# Minibinder substitutions against a DUF6878 domain-containing protein

The target is a DUF6878 domain-containing protein from Burkholderiales, and the sequence used may cover just one domain of it.

Target sequence: MNDLTVQEGGLPSHEQLRTETLSALFELLAAAGLHRATVSYCGTGDSGGPEGVSFERPDGSALEPMPCLSLRQFADNYVDGQWRQHLIQAEYRLDDALTDLAMALVEELHSGWEDGDGASGEVIFDVQDAKVLVQHNAYFTDSTSTVTIL

Starting minibinder, 75 residues: GPAQIFIREQRWNKRTRSLRLNLLLRDRGLDRRVRVVVFSDETVQAIRPRGVSLEVKDQIAALSLERYREVAAQN

Here is the predicted structure of the unmutated complex.
Amino acid sequence: MNDLTVQEGGLPSHEQLRTETLSALFELLAAAGLHRATVSYCGTGDSGGPEGVSFERPDGSALEPMPCLSLRQFADNYVDGQWRQHLIQAEYRLDDALTDLAMALVEELHSGWEDGDGASGEVIFDVQDAKVLVQHNAYFTDSTSTVTIL
Amino acid sequence: GPAQIFIREQRWNKRTRSLRLNLLLRDRGLDRRVRVVVFSDETVQAIRPRGVSLEVKDQIAALSLERYREVAAQN
Repeated sequence: MNDLTVQEGGLPSHEQLRTETLSALFELLAAAGLHRATVSYCGTGDSGGPEGVSFERPDGSALEPMPCLSLRQFADNYVDGQWRQHLIQAEYRLDDALTDLAMALVEELHSGWEDGDGASGEVIFDVQDAKVLVQHNAYFTDSTSTVTIL
Repeated sequence: GPAQIFIREQRWNKRTRSLRLNLLLRDRGLDRRVRVVVFSDETVQAIRPRGVSLEVKDQIAALSLERYREVAAQN
């Protein structure tokens, strides 16, 4: 009894949820009159995370109040000493939703980005093209050696 | 070092008797934001705990339940 029809009411994939979330974010960004939102991040080998979200409107006005949207997301529930994954629907501030998605993308594309010499970058939500761009700067250390005999 | 968990915001819902926590998790210098809801049946729900070890998740649950019981006793 391995009928996929019995399992079609099951949980979506992480990729399906990301696509759904991106669609909702771009819809809200467009409805708010924004043509760009940018999540900045920075880190070294022992620290890192998002630094902020900026929004761009053609007229330069501030985004107030911060809009919210309802999203489906995985959550971990702790009951009787056990963790179980559930799919929930929750309300998010736009800036938090952008930040969470952006950082998940950076972790996926650049696993361990905050380790070692670290990295910095921006995740750009281009509303006109409905595209997400990740501009990532990975850091490294180089050395040279010299010998002097006195 | 061990993870550090800070409660950045809490909100009690009197109608549902639930507690919402916005946590800042600092682990090896990496800051993560974790939303938690503790329901009246003491279920702890952690939203977007990606990249968090089971040990740290257990710490989040313990801290969240302790805070819930304190707030619930006052209300």

The site centers on the target's strands, at S47 to P50, Q73 to V79, W83 and I88 to Y92. It also takes in the target's helical D96, D100 and E107 and loop residues W113 and E114.

All structures and changes in binding here are computed predictions, and none has been confirmed by measurement. Each mutant is compared with the incumbent, the best design so far, which is initially the starting minibinder.

## D31F

Think of D31F as a downgrade to predicted binding. The binder's D31, in strand 3, makes a backbone hydrogen bond with the target's G48. The mutant cannot be docked reliably and is dropped. Phenylalanine has the same backbone groups, so its bulky, nonpolar ring is the likelier problem.

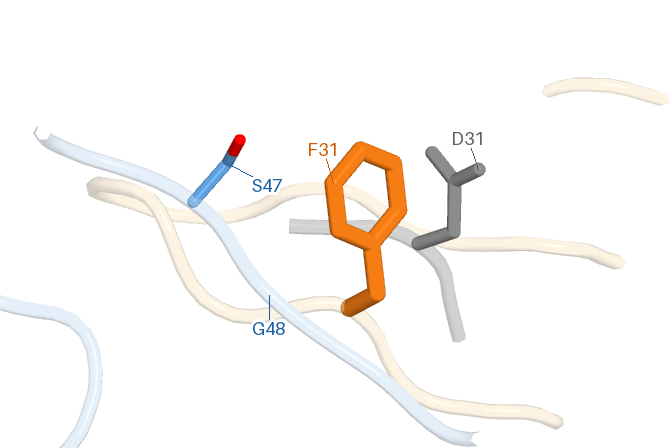
D31F beside the target's S47 and G48, with the old side chain gray, the new one orange and target residues blue. Only one of the repeated predictions is pictured each time, with dashes for its possible hydrogen bonds; the description keeps to bonds found in a majority of the models.

## Q45D

Honestly, the Q45D mutant looks like a large step backward in the prediction. The binder's Q45, in strand 4, lies against the target's A75, N77 and I88 and hydrogen-bonds to N77. With aspartate, no dependable complex emerges. A shorter, charged side chain probably cannot span this partly nonpolar patch, and the incumbent stays.

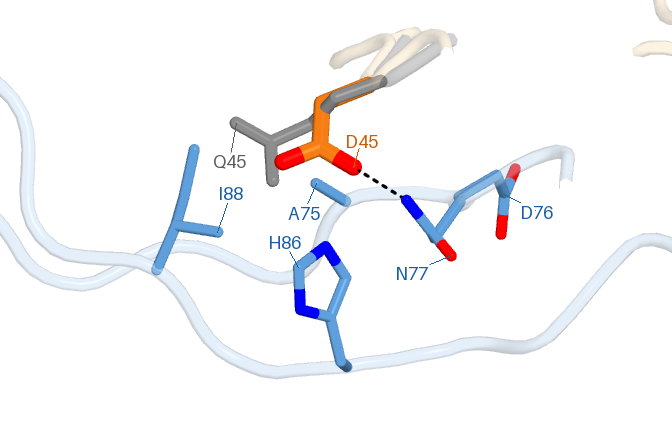
Q45D with the target's A75, D76, N77, H86 and I88.

## P49R

Introduce P49R and what you get is a steep decline in predicted binding. The binder's loop residue P49 rests against the target's D76. Arginine might seem a natural partner for that acid, but the mutant's placement becomes uncertain and it is discarded. Proline's rigidity may help shape the loop.

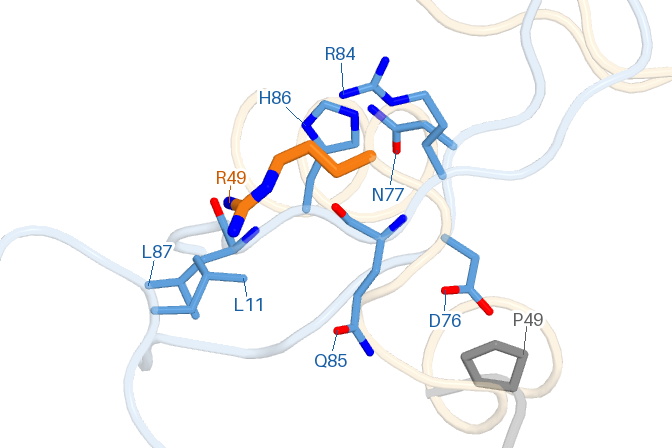
P49R laid onto the earlier design's pose, with the target's L11, D76, N77 and R84 to L87.

## D58R

Judged against the incumbent, D58R confers diminished predicted binding. The binder's D58, in helix 1, hydrogen-bonds to the target's W83. Aspartate can accept a bond from a tryptophan ring NH, whereas arginine's side chain is a donor. That mismatch may be why the mutant finds no settled position, and D58 stays.

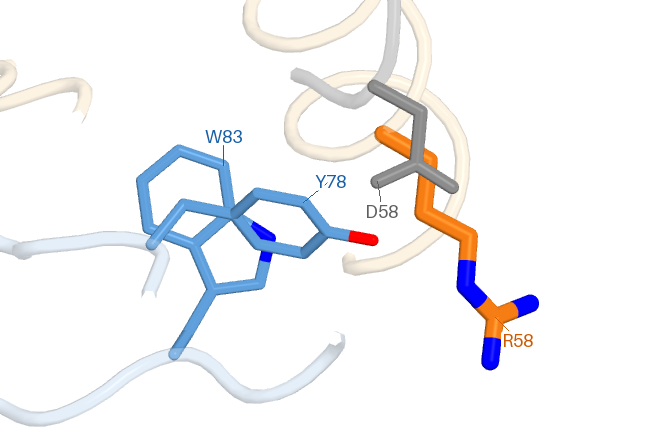
D58R with the target's Y78 and W83.

## A61P

Think of A61P as a major downgrade to predicted binding. The binder's A61 nestles against the target's Y78 and W83 from helix 1. Proline lacks the backbone NH a helix needs and probably distorts this stretch. The modelled complex is unreliable, and the substitution is dropped.

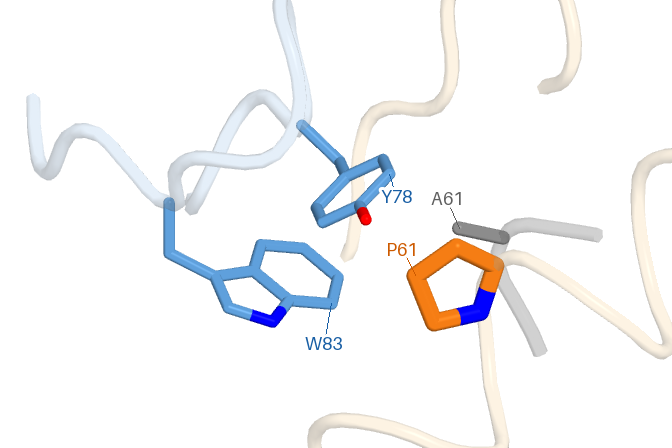
A61P with the target's Y78 and W83.

## A46G

Honestly, the A46G mutant looks like a step backward in modelled binding. The binder's A46, in strand 4, pairs backbone to backbone with the target's D76. Glycine could make that bond too, but its flexibility may loosen the strand. No clear binding mode is found, so alanine remains.

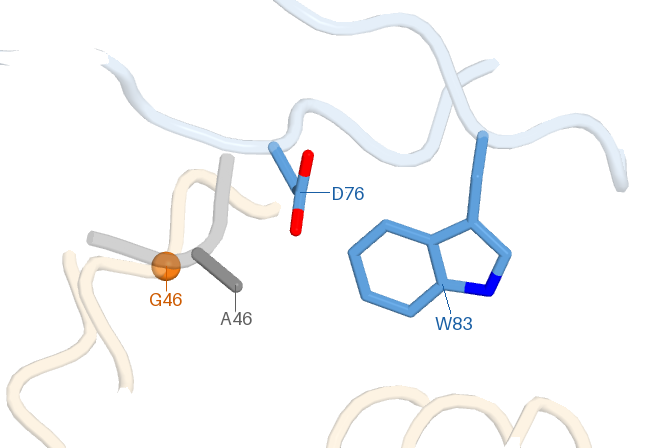
A46G with the target's D76 and W83.

## I47K

Introduce I47K and what you get is a decline in predicted binding. The binder's I47, also in strand 4, makes a hydrophobic contact with the target's I88. Lysine trades a branched, strand-favoring side chain for a flexible, charged one that likely suits this surface poorly. The mutant docks uncertainly and is set aside.

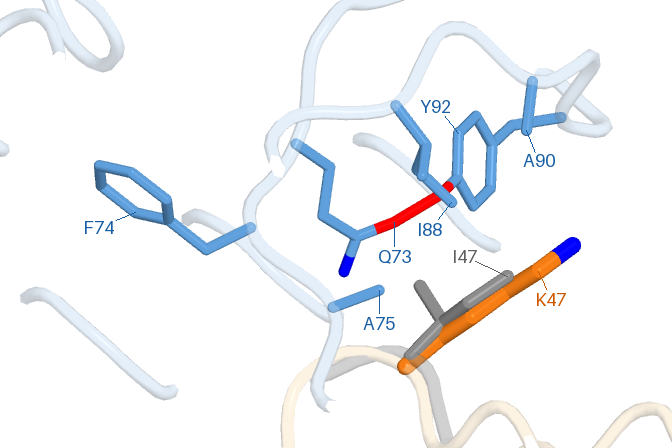
I47K with the target's Q73, F74, A75, I88, A90 and Y92.

## R50S

Judged against the incumbent, R50S confers essentially no change in predicted binding. Neither arginine nor serine at this binder loop position keeps a consistent hold on the target, so there is apparently little to lose. The incumbent keeps R50.

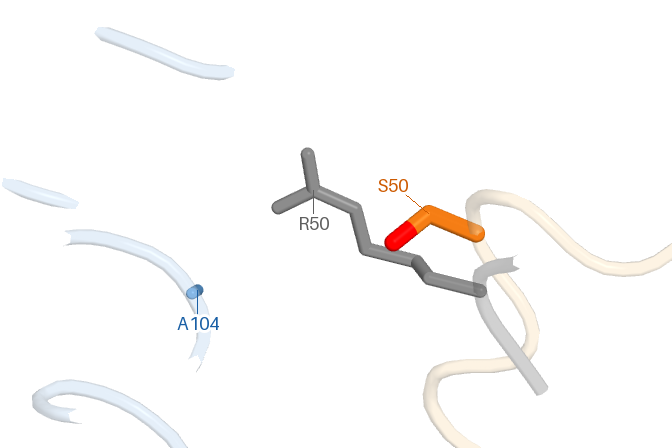
R50S with the target's A104.

## D58W

Think of D58W as a severe downgrade to predicted binding. Tryptophan, like arginine, is much larger than the binder's D58 and cannot stand in as a hydrogen-bond acceptor for the target's W83. The complex is again poorly defined and the mutant is dropped. Both results suggest a need for something small that accepts the bond.

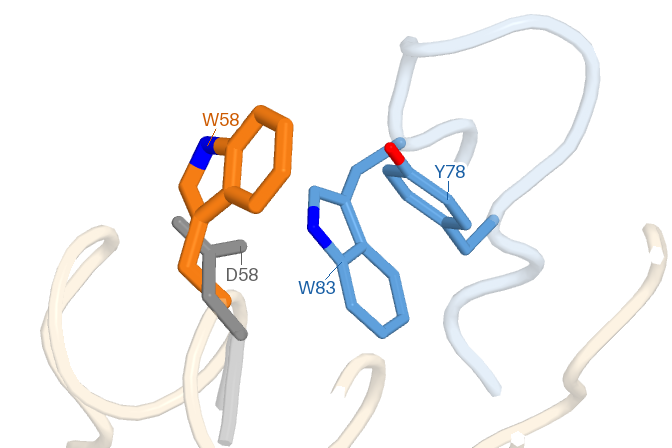
D58W with the target's Y78 and W83.

## R35Q

Honestly, the R35Q mutant looks like an improvement in predicted binding. The binder's R35, in strand 3, leans on the target's Y92, while glutamine makes no lasting contact. The contacts do not explain the gain, though a long, charged side chain may cost more here than it returns. This mutant becomes the incumbent.

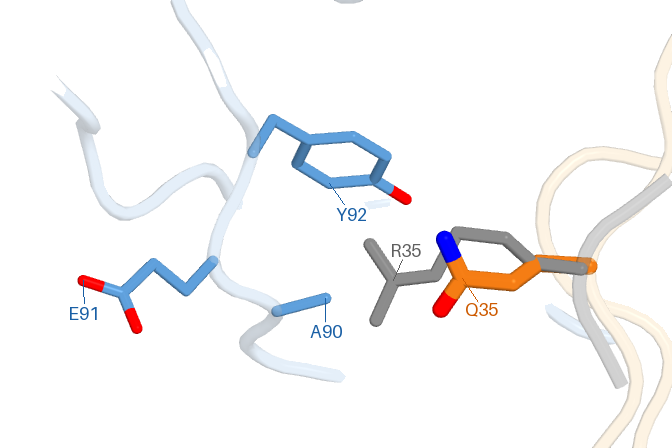
R35Q with the target's A90, E91 and Y92.

## K57R

Introduce K57R and what you get is a sharp decline in predicted binding. The binder's K57, in helix 1, forms a salt bridge with the target's D76 and lies along its W83. Arginine keeps the charge, yet the mutant has no trustworthy placement and is rejected. Its broad guanidinium group may not fit where lysine does.

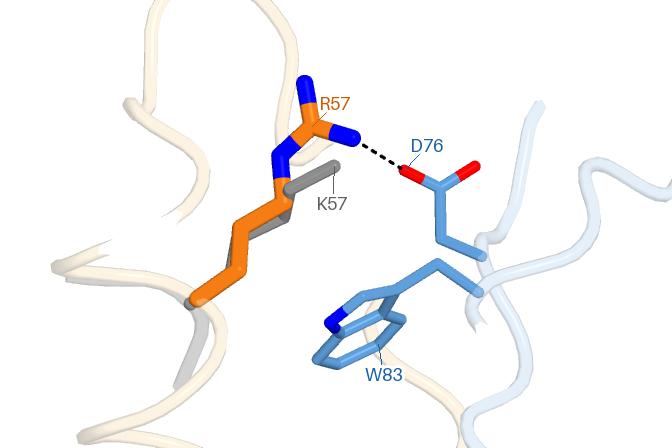
K57R with the target's D76 and W83.

## D31E

Judged against the incumbent, D31E confers no real change in predicted binding. The binder's backbone bond to the target's G48 gives way to glancing contact with S47 and G48, while the binder's R50 gains contact with the target's M103. A longer acid seems tolerated where an aromatic ring is not, but D31 is retained.

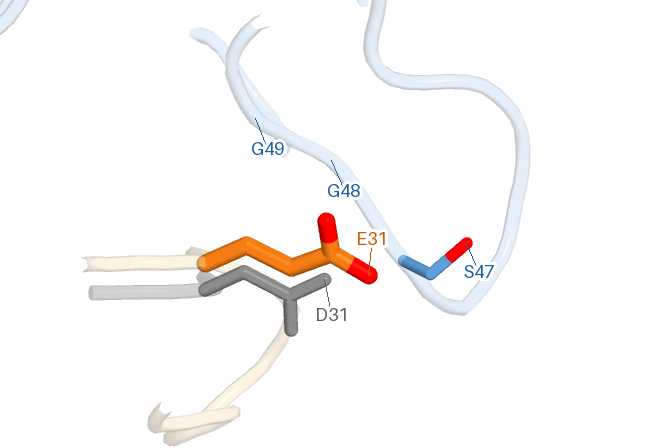
D31E with the target's S47, G48 and G49.

## I47S

Think of I47S as a large downgrade to predicted binding. Serine is too small and polar to cover the target's I88 as the binder's isoleucine does, and the mutant yields no convincing complex. Together with I47K, this points to a need for nonpolar bulk, so I47 stays.

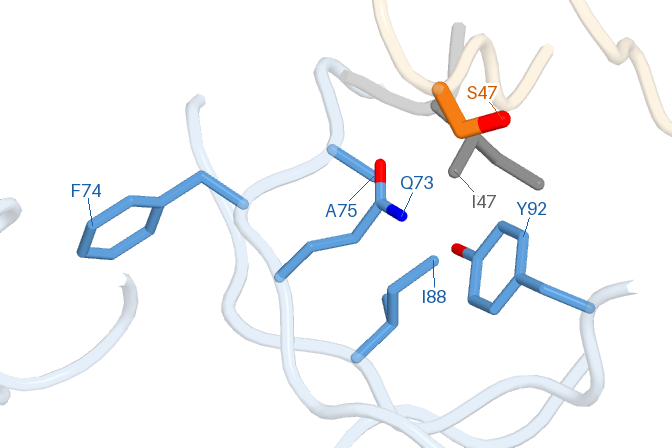
I47S with the target's Q73, F74, A75, I88 and Y92.

## R48L

Honestly, the R48L mutant looks like a big improvement in predicted binding. In the incumbent, the binder's loop residue R48 contacts the target's Q73, Y92 and D100, with a hydrogen bond to Q73, a salt bridge to D100 and a backbone bond to F74. Leucine gives all this up and settles against the target's D76.

The binder's P49 loses its own contact with that aspartate, and the binder's R33 gains close contact with the target's D96. The loop may be relaxing into a better fit, though the contacts alone do not account for so large a gain. The new incumbent carries R35Q and R48L.

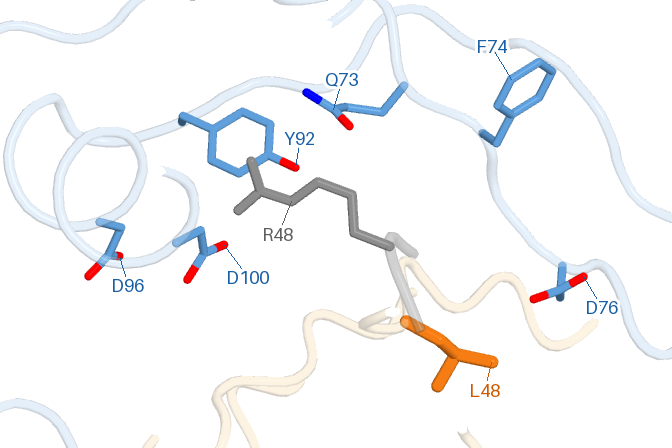
R48L with the target's Q73, F74, D76, Y92, D96 and D100.

## R33M

Introduce R33M and what you get is a heavy decline in predicted binding. The binder's R33, in strand 3, sits against the target's D96 and forms salt bridges with D96 and D100. Methionine does not engage the target, and the binder's L30 also loses touch with the target's E107. This acidic patch appears to need a positive partner, so R33 stays.

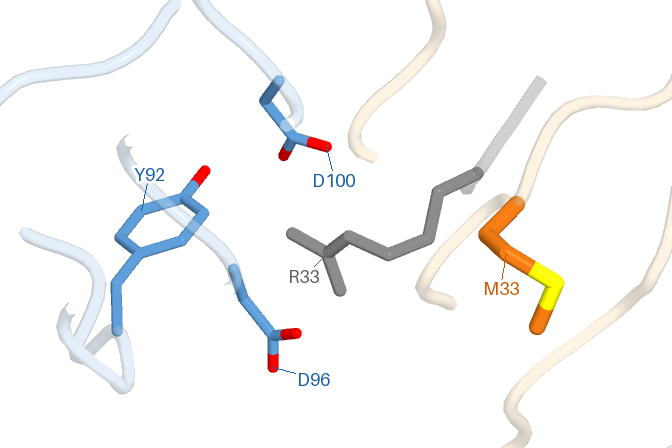
R33M with the target's Y92, D96 and D100.

## Q35R

Judged against the incumbent, the reversion Q35R confers diminished predicted binding. The binder's Q35 only grazes the target's E91 and Y92. Arginine lies against Y92 and hydrogen-bonds to it and to the E91 backbone, while the binder's R33 picks up the target's T99. These added contacts do not explain the loss, but glutamine is favored with or without R48L and is kept.

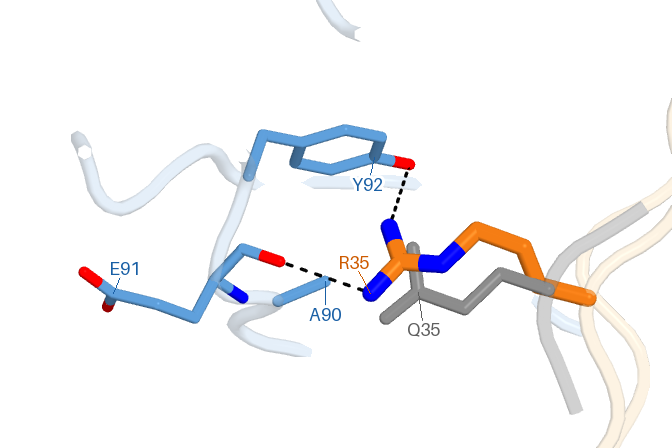
Q35R with the target's A90, E91 and Y92.

## K57M

Think of K57M as a neutral substitution for predicted binding. Methionine gives up the salt bridge but stays against the target's D76 and W83, while the binder's T43 loses contact with the target's N77 and V79. Considering K57R as well, a slender side chain seems to matter more than charge. The incumbent keeps K57.

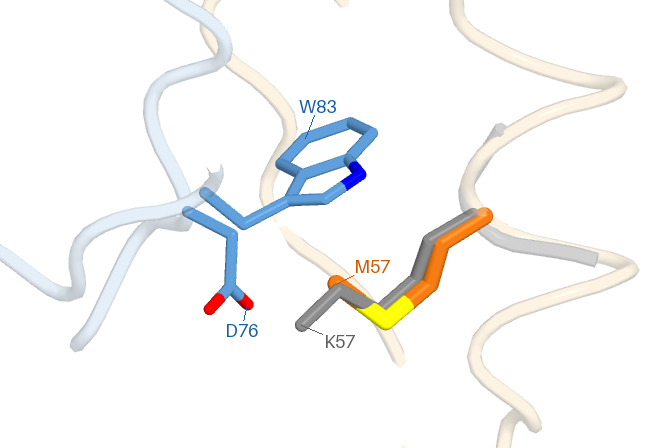
K57M with the target's D76 and W83.

## D31E with R48L present

Honestly, the D31E mutant looks like a wash for predicted binding in this background too. Here the binder's E31 preserves the backbone bond to the target's G48, consistent with either acid serving. The incumbent is unchanged.

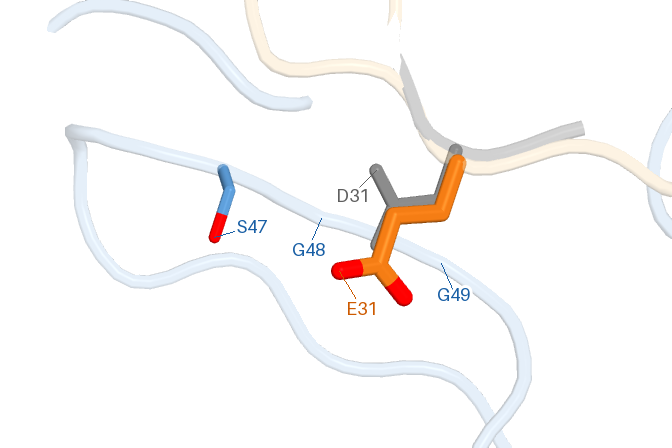
D31E with the target's S47, G48 and G49.

## The final design

The best design overall carries R35Q and R48L. It is predicted to bind far better than the starting minibinder, and its interface is modelled with confidence.

Final sequence: GPAQIFIREQRWNKRTRSLRLNLLLRDRGLDRRVQVVVFSDETVQAILPRGVSLEVKDQIAALSLERYREVAAQN

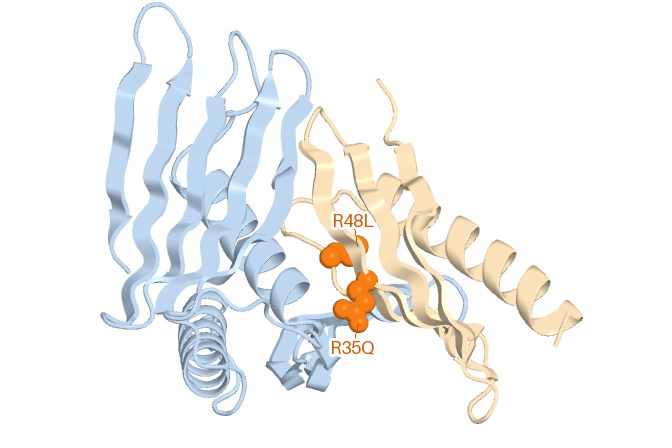
The whole final complex, with the target pale blue, the binder pale orange and side chains that differ from the start as orange spheres.

## What this target wants from a binder

The predictions favor backbone pairing in two places: the binder's V44 and A46 with the target's Y78 and D76, and the binder's G29 and D31 with the target's G48. On the binder, position 46 prefers alanine to glycine, and position 31 takes either acid but not phenylalanine. The target's I88 and its neighbors favor glutamine at binder position 45 and nonpolar bulk at 47, with aspartate at 45 and lysine or serine at 47 to be avoided.

Around the target's W83, the predictions favor a slender lysine or methionine at binder position 57, a small hydrogen-bond acceptor at 58 and a helix-friendly alanine at 61. Arginine at 57, large residues at 58 and proline at 61 all fare poorly.

Positive charge is favored where the binder's R33 meets the target's D96 and D100, but it is no general recipe for this acidic target. The binder is predicted to do better with glutamine at 35, leucine at 48 and proline at 49 than with arginine at any of them, even where arginine makes more contacts.